A tryptophan in a loop, just after a run of prolines, was the most distinctive residue of the site on this target, a zinc-finger protein (or one domain of it) from Geodermatophilaceae. The binder was a helical minibinder of 94 residues. All structures and outcomes here were computed rather than measured, so real binding may differ.

Target sequence: MTSPQHAAGRDQEDELAHAVPREAADGPPPWVAVCGTPVAVVQGSWSGRRGLGSASPCPECARRAPA

Starting binder: SNKETQEQLYNLVKKYVKDEKELDKAYYRLKLALKFLIEDLQKGVIDEEEFFKEGKDVLKKVLGTDDFDIDFSNPDDANFFLKLAVWAKAEFDQ

Backbone model:
Amino acid sequence: MTSPQHAAGRDQEDELAHAVPREAADGPPPWVAVCGTPVAVVQGSWSGRRGLGSASPCPECARRAPA
Amino acid sequence: SNKETQEQLYNLVKKYVKDEKELDKAYYRLKLALKFLIEDLQKGVIDEEEFFKEGKDVLKKVLGTDDFDIDFSNPDDANFFLKLAVWAKAEFDQ
């Protein structure tokens, strides 16, 4: 079993799910996605499920952090 | 009941986040994380096991400690957390 290298980052003002590097996501806020967008929360893993379910994946994050 | 639930979440955060400048930020982050958790659960993105596992992780990250007084093996704590999440979603939806 492999751990995801990114967590899902989200914010109220943004309907996109963003990729946050795991080591940053495991640390304290504030969090910044690989696309440079600040996010209010980090949850779970950036595996595409969250980008396909509750929010669309950020295109830049998808390019920089392919599942 | 909305005022009571809001106060319960605020007091939970205040118990662990002592810096007043960071308290409102932590409260907002936890409230928003709860909204996303319940949305993901309702849409089937995660199941109940994942919901509580991710809920524990969010509490740790926002409160800055894993030594908090919420234990999801206790049904009362689990129900309290679910109540907070449902309330949080309702607050953001209106």

The binder's second helix lay across target Val41 and the stretch from Arg10 to Gln12. Its third helix reached target Arg50 at one side of the site and the tryptophan, Trp31, at the other.

## Mutant 1: positions 29 and 32

The binder's second helix received tyrosine in place of Arg29 and lysine in place of Leu32. The arginine had rested on target Pro29 and Trp31, the leucine on Asp11, Gln12 and Val41. This mutant ranked far worse than the start and could not be placed reliably on the target. Burying a charge against Val41 may have been costly, but neither mutation was isolated.

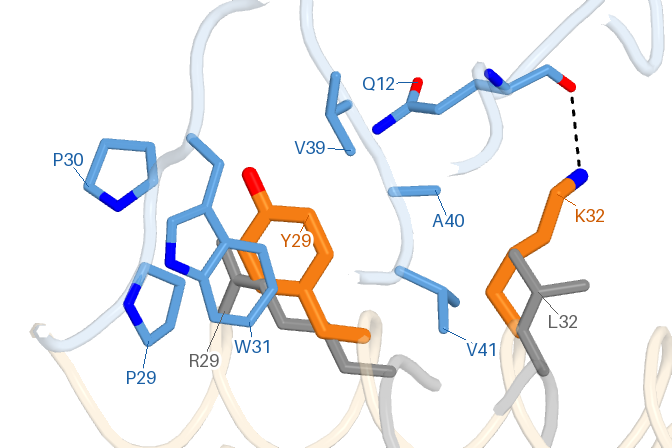
Tyrosine in place of Arg29 and lysine in place of Leu32 near target Gln12, Pro29, Trp31 and Val41, with old side chains gray, new ones orange and target residues blue. Throughout, dashed lines are the polar contacts of just the one model drawn; a bond that most other predictions lack is treated as absent in the text.

## Mutant 2: positions 33 and 39

Next came asparagine in place of Ala33 and glutamine in place of Glu39. The alanine had sat against target Val41, with a backbone hydrogen bond to Gln43, while the glutamate only grazed Ser54. Predicted affinity was far lower, and no dependable pose emerged. Position 33 may have lacked room for asparagine, though the other mutation could have contributed.

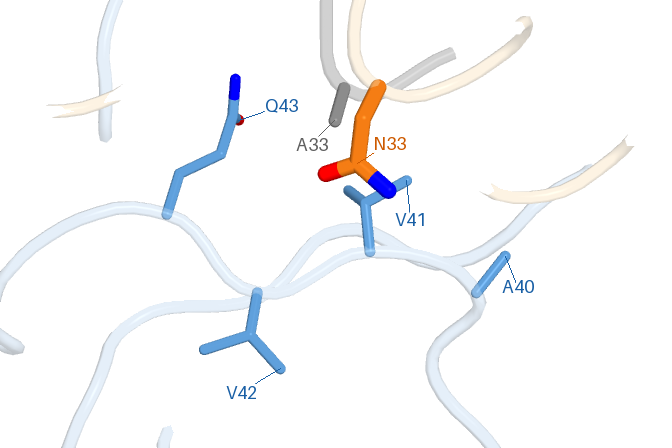
Asparagine in place of Ala33, beside target Ala40 through Gln43.

## Mutant 3: position 45

A binder loop took isoleucine in place of Val45, which had touched target Gly53. The mutant scored above the start and became the working design. Isoleucine kept that contact. Elsewhere, binder Tyr28 gained a hydrogen bond to target Asp11, and both Tyr28 and Arg29 met target Ala40. Binder Ala33 lost its hydrogen bond, and Lys61 no longer sat near the like charge of target Arg22. The larger side chain perhaps shifted how the whole binder was seated.

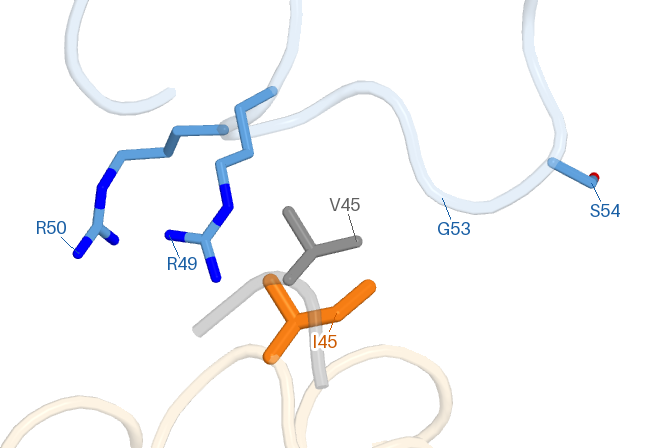
Isoleucine in place of Val45, with target Arg49, Arg50, Gly53 and Ser54.

## Mutant 4: position 54

Aspartate in place of Glu54 shortened a third-helix side chain that by now only brushed target Gln43 and Gly44. The modelled interface deteriorated. Aspartate still grazed Gln43, but the new contacts of binder Tyr28 and Arg29 disappeared and Lys61 returned near target Arg22, suggesting that the binder had slipped back toward its earlier seating.

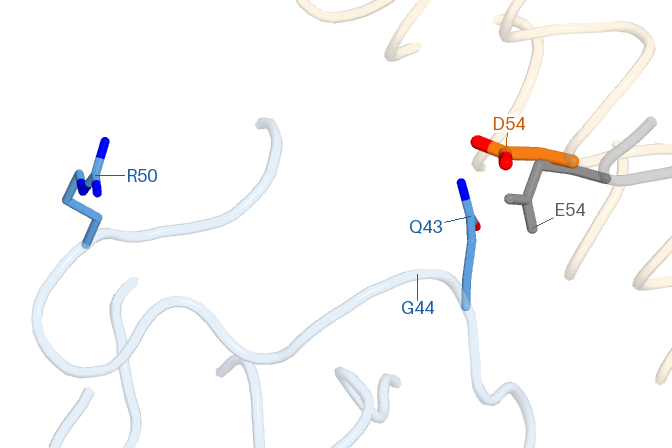
Aspartate in place of Glu54, near target Gln43, Gly44 and Arg50.

## Mutant 5: position 58

A turn further along, glutamine went in place of Val58, which had no consistent target contact. It ranked better and was carried forward. The glutamine hydrogen-bonded to the backbone of target Val42, on a strand. Exposed backbone groups make good partners for an amide long enough to reach them, which probably explained the gain.

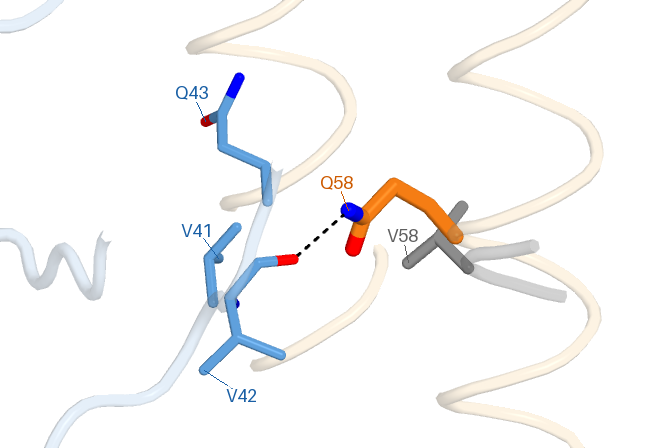
Glutamine in place of Val58, beside target Val41, Val42 and Gln43.

## Mutant 6: position 58

Isoleucine in place of Gln58 exchanged the amide bonded to target Val42 for a branched hydrocarbon. The result scored far below the working design. Isoleucine only skimmed target Trp31 and Val42, and binder Lys61 traded its Val42 contact for Asp26. Like valine, isoleucine has no side-chain group for hydrogen bonding, which seemed to matter more here than bulk.

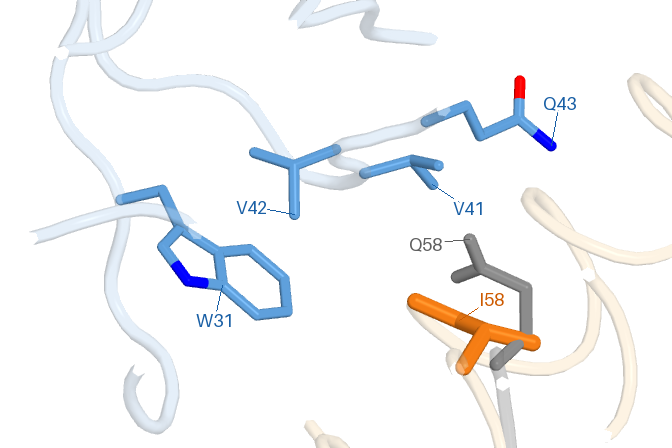
Isoleucine in place of Gln58, with target Trp31 and Val41 through Gln43.

## Mutant 7: position 61

Glutamate in place of Lys61 reversed the charge of a residue that had lain on target Trp31 and Val42 and hydrogen-bonded to the backbone of Ala25. Predicted affinity fell sharply, leaving no trustworthy pose. Glutamate is shorter and cannot donate a hydrogen bond to a backbone carbonyl, and nearby target Asp26 may also have repelled it.

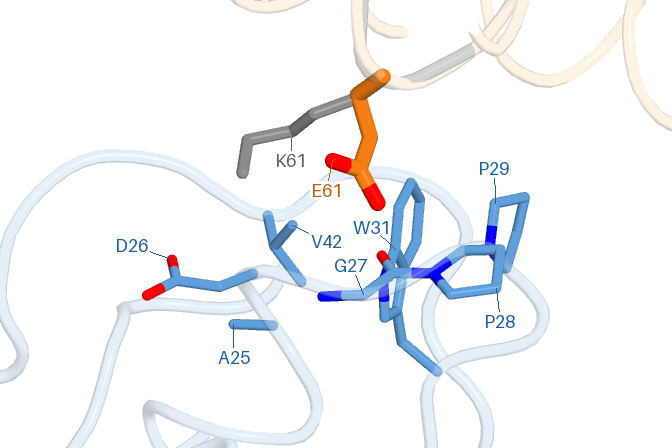
Glutamate in place of Lys61, laid onto the earlier design's pose near target Ala25, Asp26, Trp31 and Val42.

## Mutant 8: position 43

Late in the second helix, isoleucine went in place of Lys43, which had lightly touched target Ser54. The ranking was essentially unchanged, and lysine stayed. Isoleucine settled against target Gly53, a peripheral contact that apparently added little.

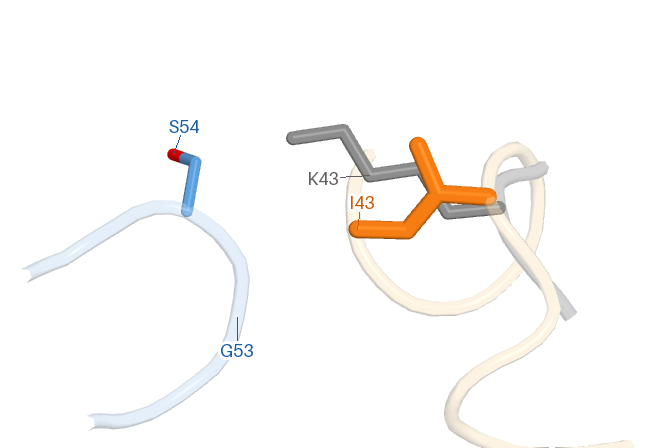
Isoleucine in place of Lys43, beside target Gly53 and Ser54.

## Mutant 9: position 35

Tyrosine in place of Lys35 altered a second-helix residue with no lasting target contact. This mutant ranked far worse. Tyrosine found no steady partner either, and neighbouring binder Phe36 lost touch with target Asp11. The contacts did not account for so large a drop.

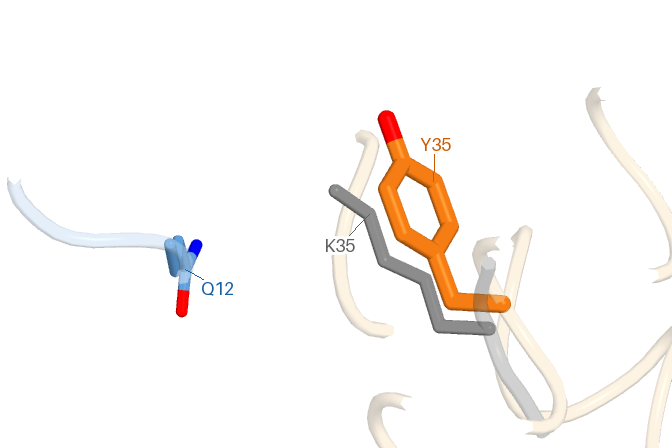
Tyrosine in place of Lys35, with target Gln12.

## Mutant 10: position 29

Proline went in place of Arg29, which now rested on target Pro29 and Ala40. The modelled interface deteriorated severely. The new proline hardly reached target Ala40 and Val41, and binder Tyr28 lost its hydrogen bond to Asp11. Besides removing arginine's long side chain, proline probably distorted the helix.

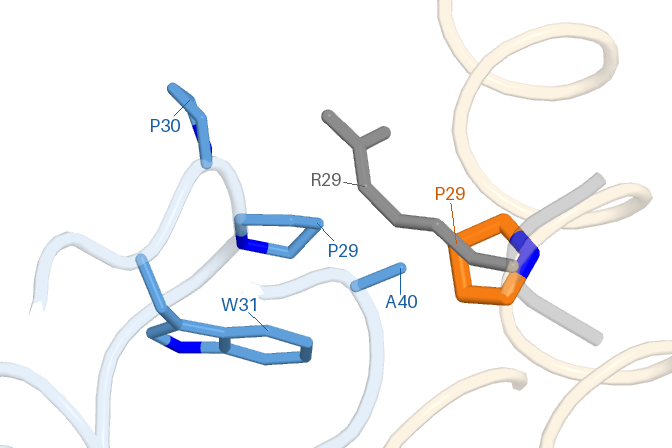
Proline in place of binder Arg29, near target Pro29, Pro30, Trp31 and Ala40.

## Mutant 11: position 32

Proline in place of Leu32 changed the residue nestled among target Asp11, Gln12 and Val41. It scored far below the working design, with no reliable placement. Both mutants lacking this leucine fared badly, consistent with a need for its hydrophobic packing, although helix disruption could also explain this one.

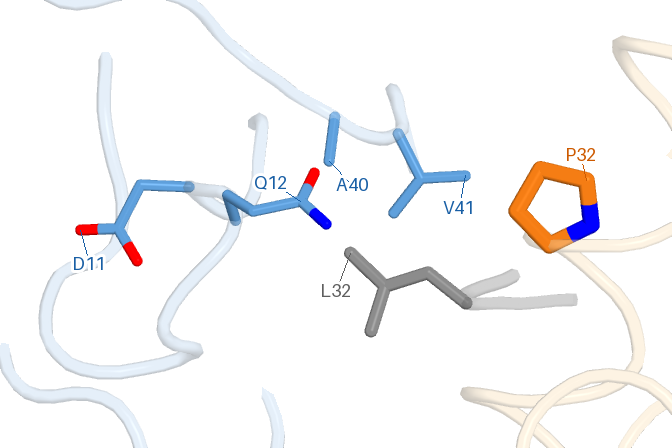
Proline in place of Leu32, with target Asp11, Gln12, Ala40 and Val41.

## Mutant 12: positions 53 and 54

The third helix received glutamate in place of Lys53 and aspartate in place of Glu54. The lysine had no stable target partner, and Glu54 only grazed target Gln43. Predicted affinity was higher, and both mutations joined the working design.

Both new residues formed salt bridges with target Arg50. Binder Glu50 gained one with target Arg49, while Ile45 added a backbone hydrogen bond to Arg49 and a contact with Ser54. An acidic cluster plausibly suited the adjacent arginines. Aspartate alone had ranked worse in an earlier background, so its effect may have depended on its neighbours, but Glu53 was never tested separately.

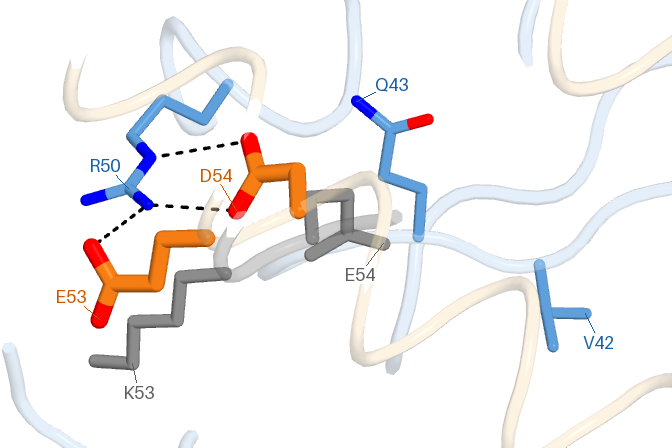
Glutamate in place of Lys53 and aspartate in place of Glu54, near target Val42, Gln43 and Arg50.

## Mutant 13: position 37

Glutamate in place of Leu37 put an acid where the second helix had faintly touched target Gln43. The mutant ranked far worse. Glutamate hydrogen-bonded to Gln43, but target Arg49 lost its bond with binder Ile45, and target Arg50 lost the Glu53 salt bridge and its packing with Glu50. One new bond seemingly came at the expense of a larger network.

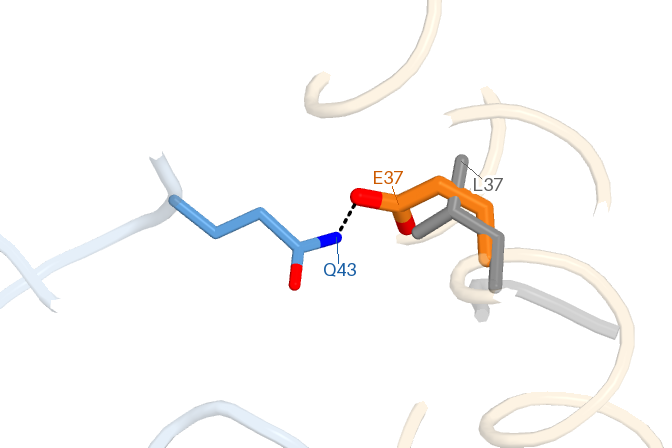
Glutamate in place of Leu37, beside target Gln43.

## Mutant 14: position 29

Leucine went in place of Arg29, still lying against target Pro29 and Ala40. Predicted affinity was much lower. Leucine kept both contacts, yet binder Tyr28 let go of target Asp11 and Ala40, Gln58 lost its bond to Val42, and Lys61 picked up Asp26. Since leucine suits helices, arginine's length or charge probably helped position the binder.

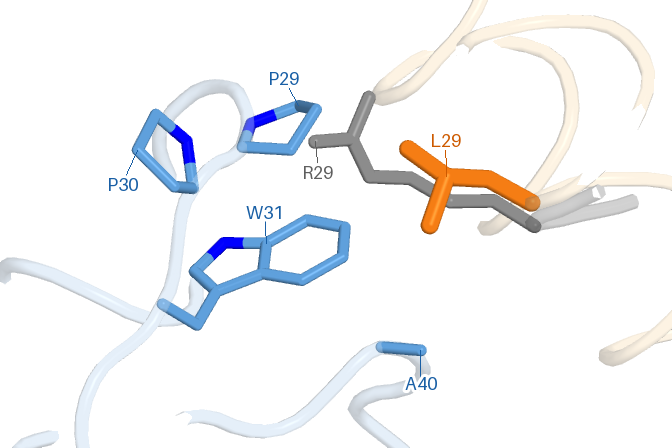
Leucine in place of binder Arg29, near target Pro29, Pro30, Trp31 and Ala40.

## Mutant 15: positions 54 and 58

This mutant combined asparagine in place of Asp54, a salt-bridge partner of target Arg50, with valine in place of Gln58, which had bonded to the Val42 backbone. The modelled interface deteriorated greatly. Asparagine merely brushed target Gln43, and valine made no steady contact. Binder Phe36, Lys43 and Ile45 each lost an interaction too. Removing two polar anchors likely loosened the fit, though their shares could not be separated.

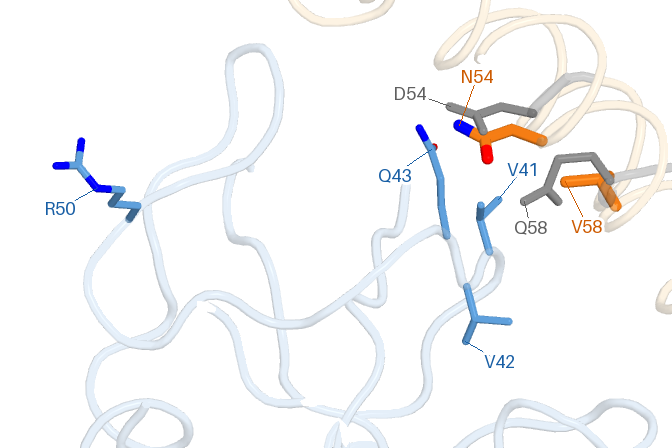
Asparagine in place of Asp54 and valine in place of Gln58, with target Val42, Gln43 and Arg50.

## Mutant 16: positions 28 and 92

Lysine in place of Tyr28 came with leucine in place of Phe92. The tyrosine had hydrogen-bonded to target Asp11 and Gln12 and leaned on Ala40, while the phenylalanine met Gln12 from the fourth helix. The pair scored below the working design. Lysine held no contact, despite the acidic Asp11, and leucine scarcely reached Gln12. Either aromatic ring, or both, may have mattered.

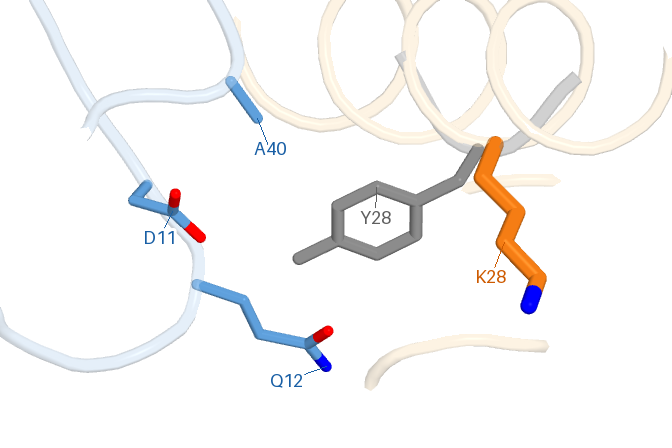
Lysine in place of Tyr28, near target Asp11, Gln12 and Ala40.

## The final design and what the predictions favored

Mutant 12 was the best overall and ranked far better than the start, with a confidently predicted interface. It carried isoleucine in place of Val45, glutamate in place of Lys53, aspartate in place of Glu54 and glutamine in place of Val58.

Final binder: SNKETQEQLYNLVKKYVKDEKELDKAYYRLKLALKFLIEDLQKGIIDEEEFFEDGKDQLKKVLGTDDFDIDFSNPDDANFFLKLAVWAKAEFDQ

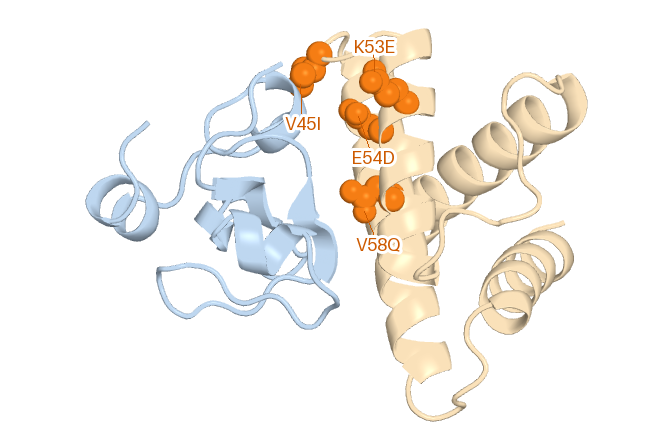
The whole final complex, with the target pale blue, the binder pale orange and side chains that differ from the start as orange spheres.

The predictions favored an unbroken second helix with hydrophobic Leu32, small Ala33 and aromatic Phe36 over target Val41. Around them, binder Tyr28 hydrogen-bonded to target Asp11 and Gln12, Arg29 covered target Pro29 and Ala40, and Asp40 paired with target Arg10. Phe36 and Asp40 were never varied, so their roles rested on contacts alone.

Beyond that helix, the predictions preferred isoleucine at binder position 45 against the target's Gly53 loop, and acids at 50, 53 and 54 facing target Arg49 and Arg50. They also favored long hydrogen-bonding side chains, Gln58 and Lys61, that could reach the target's backbone. They disfavored proline in the second helix, every replacement tried for Arg29, tyrosine at 35, branched hydrophobic residues at 58, and glutamate at 37 or 61.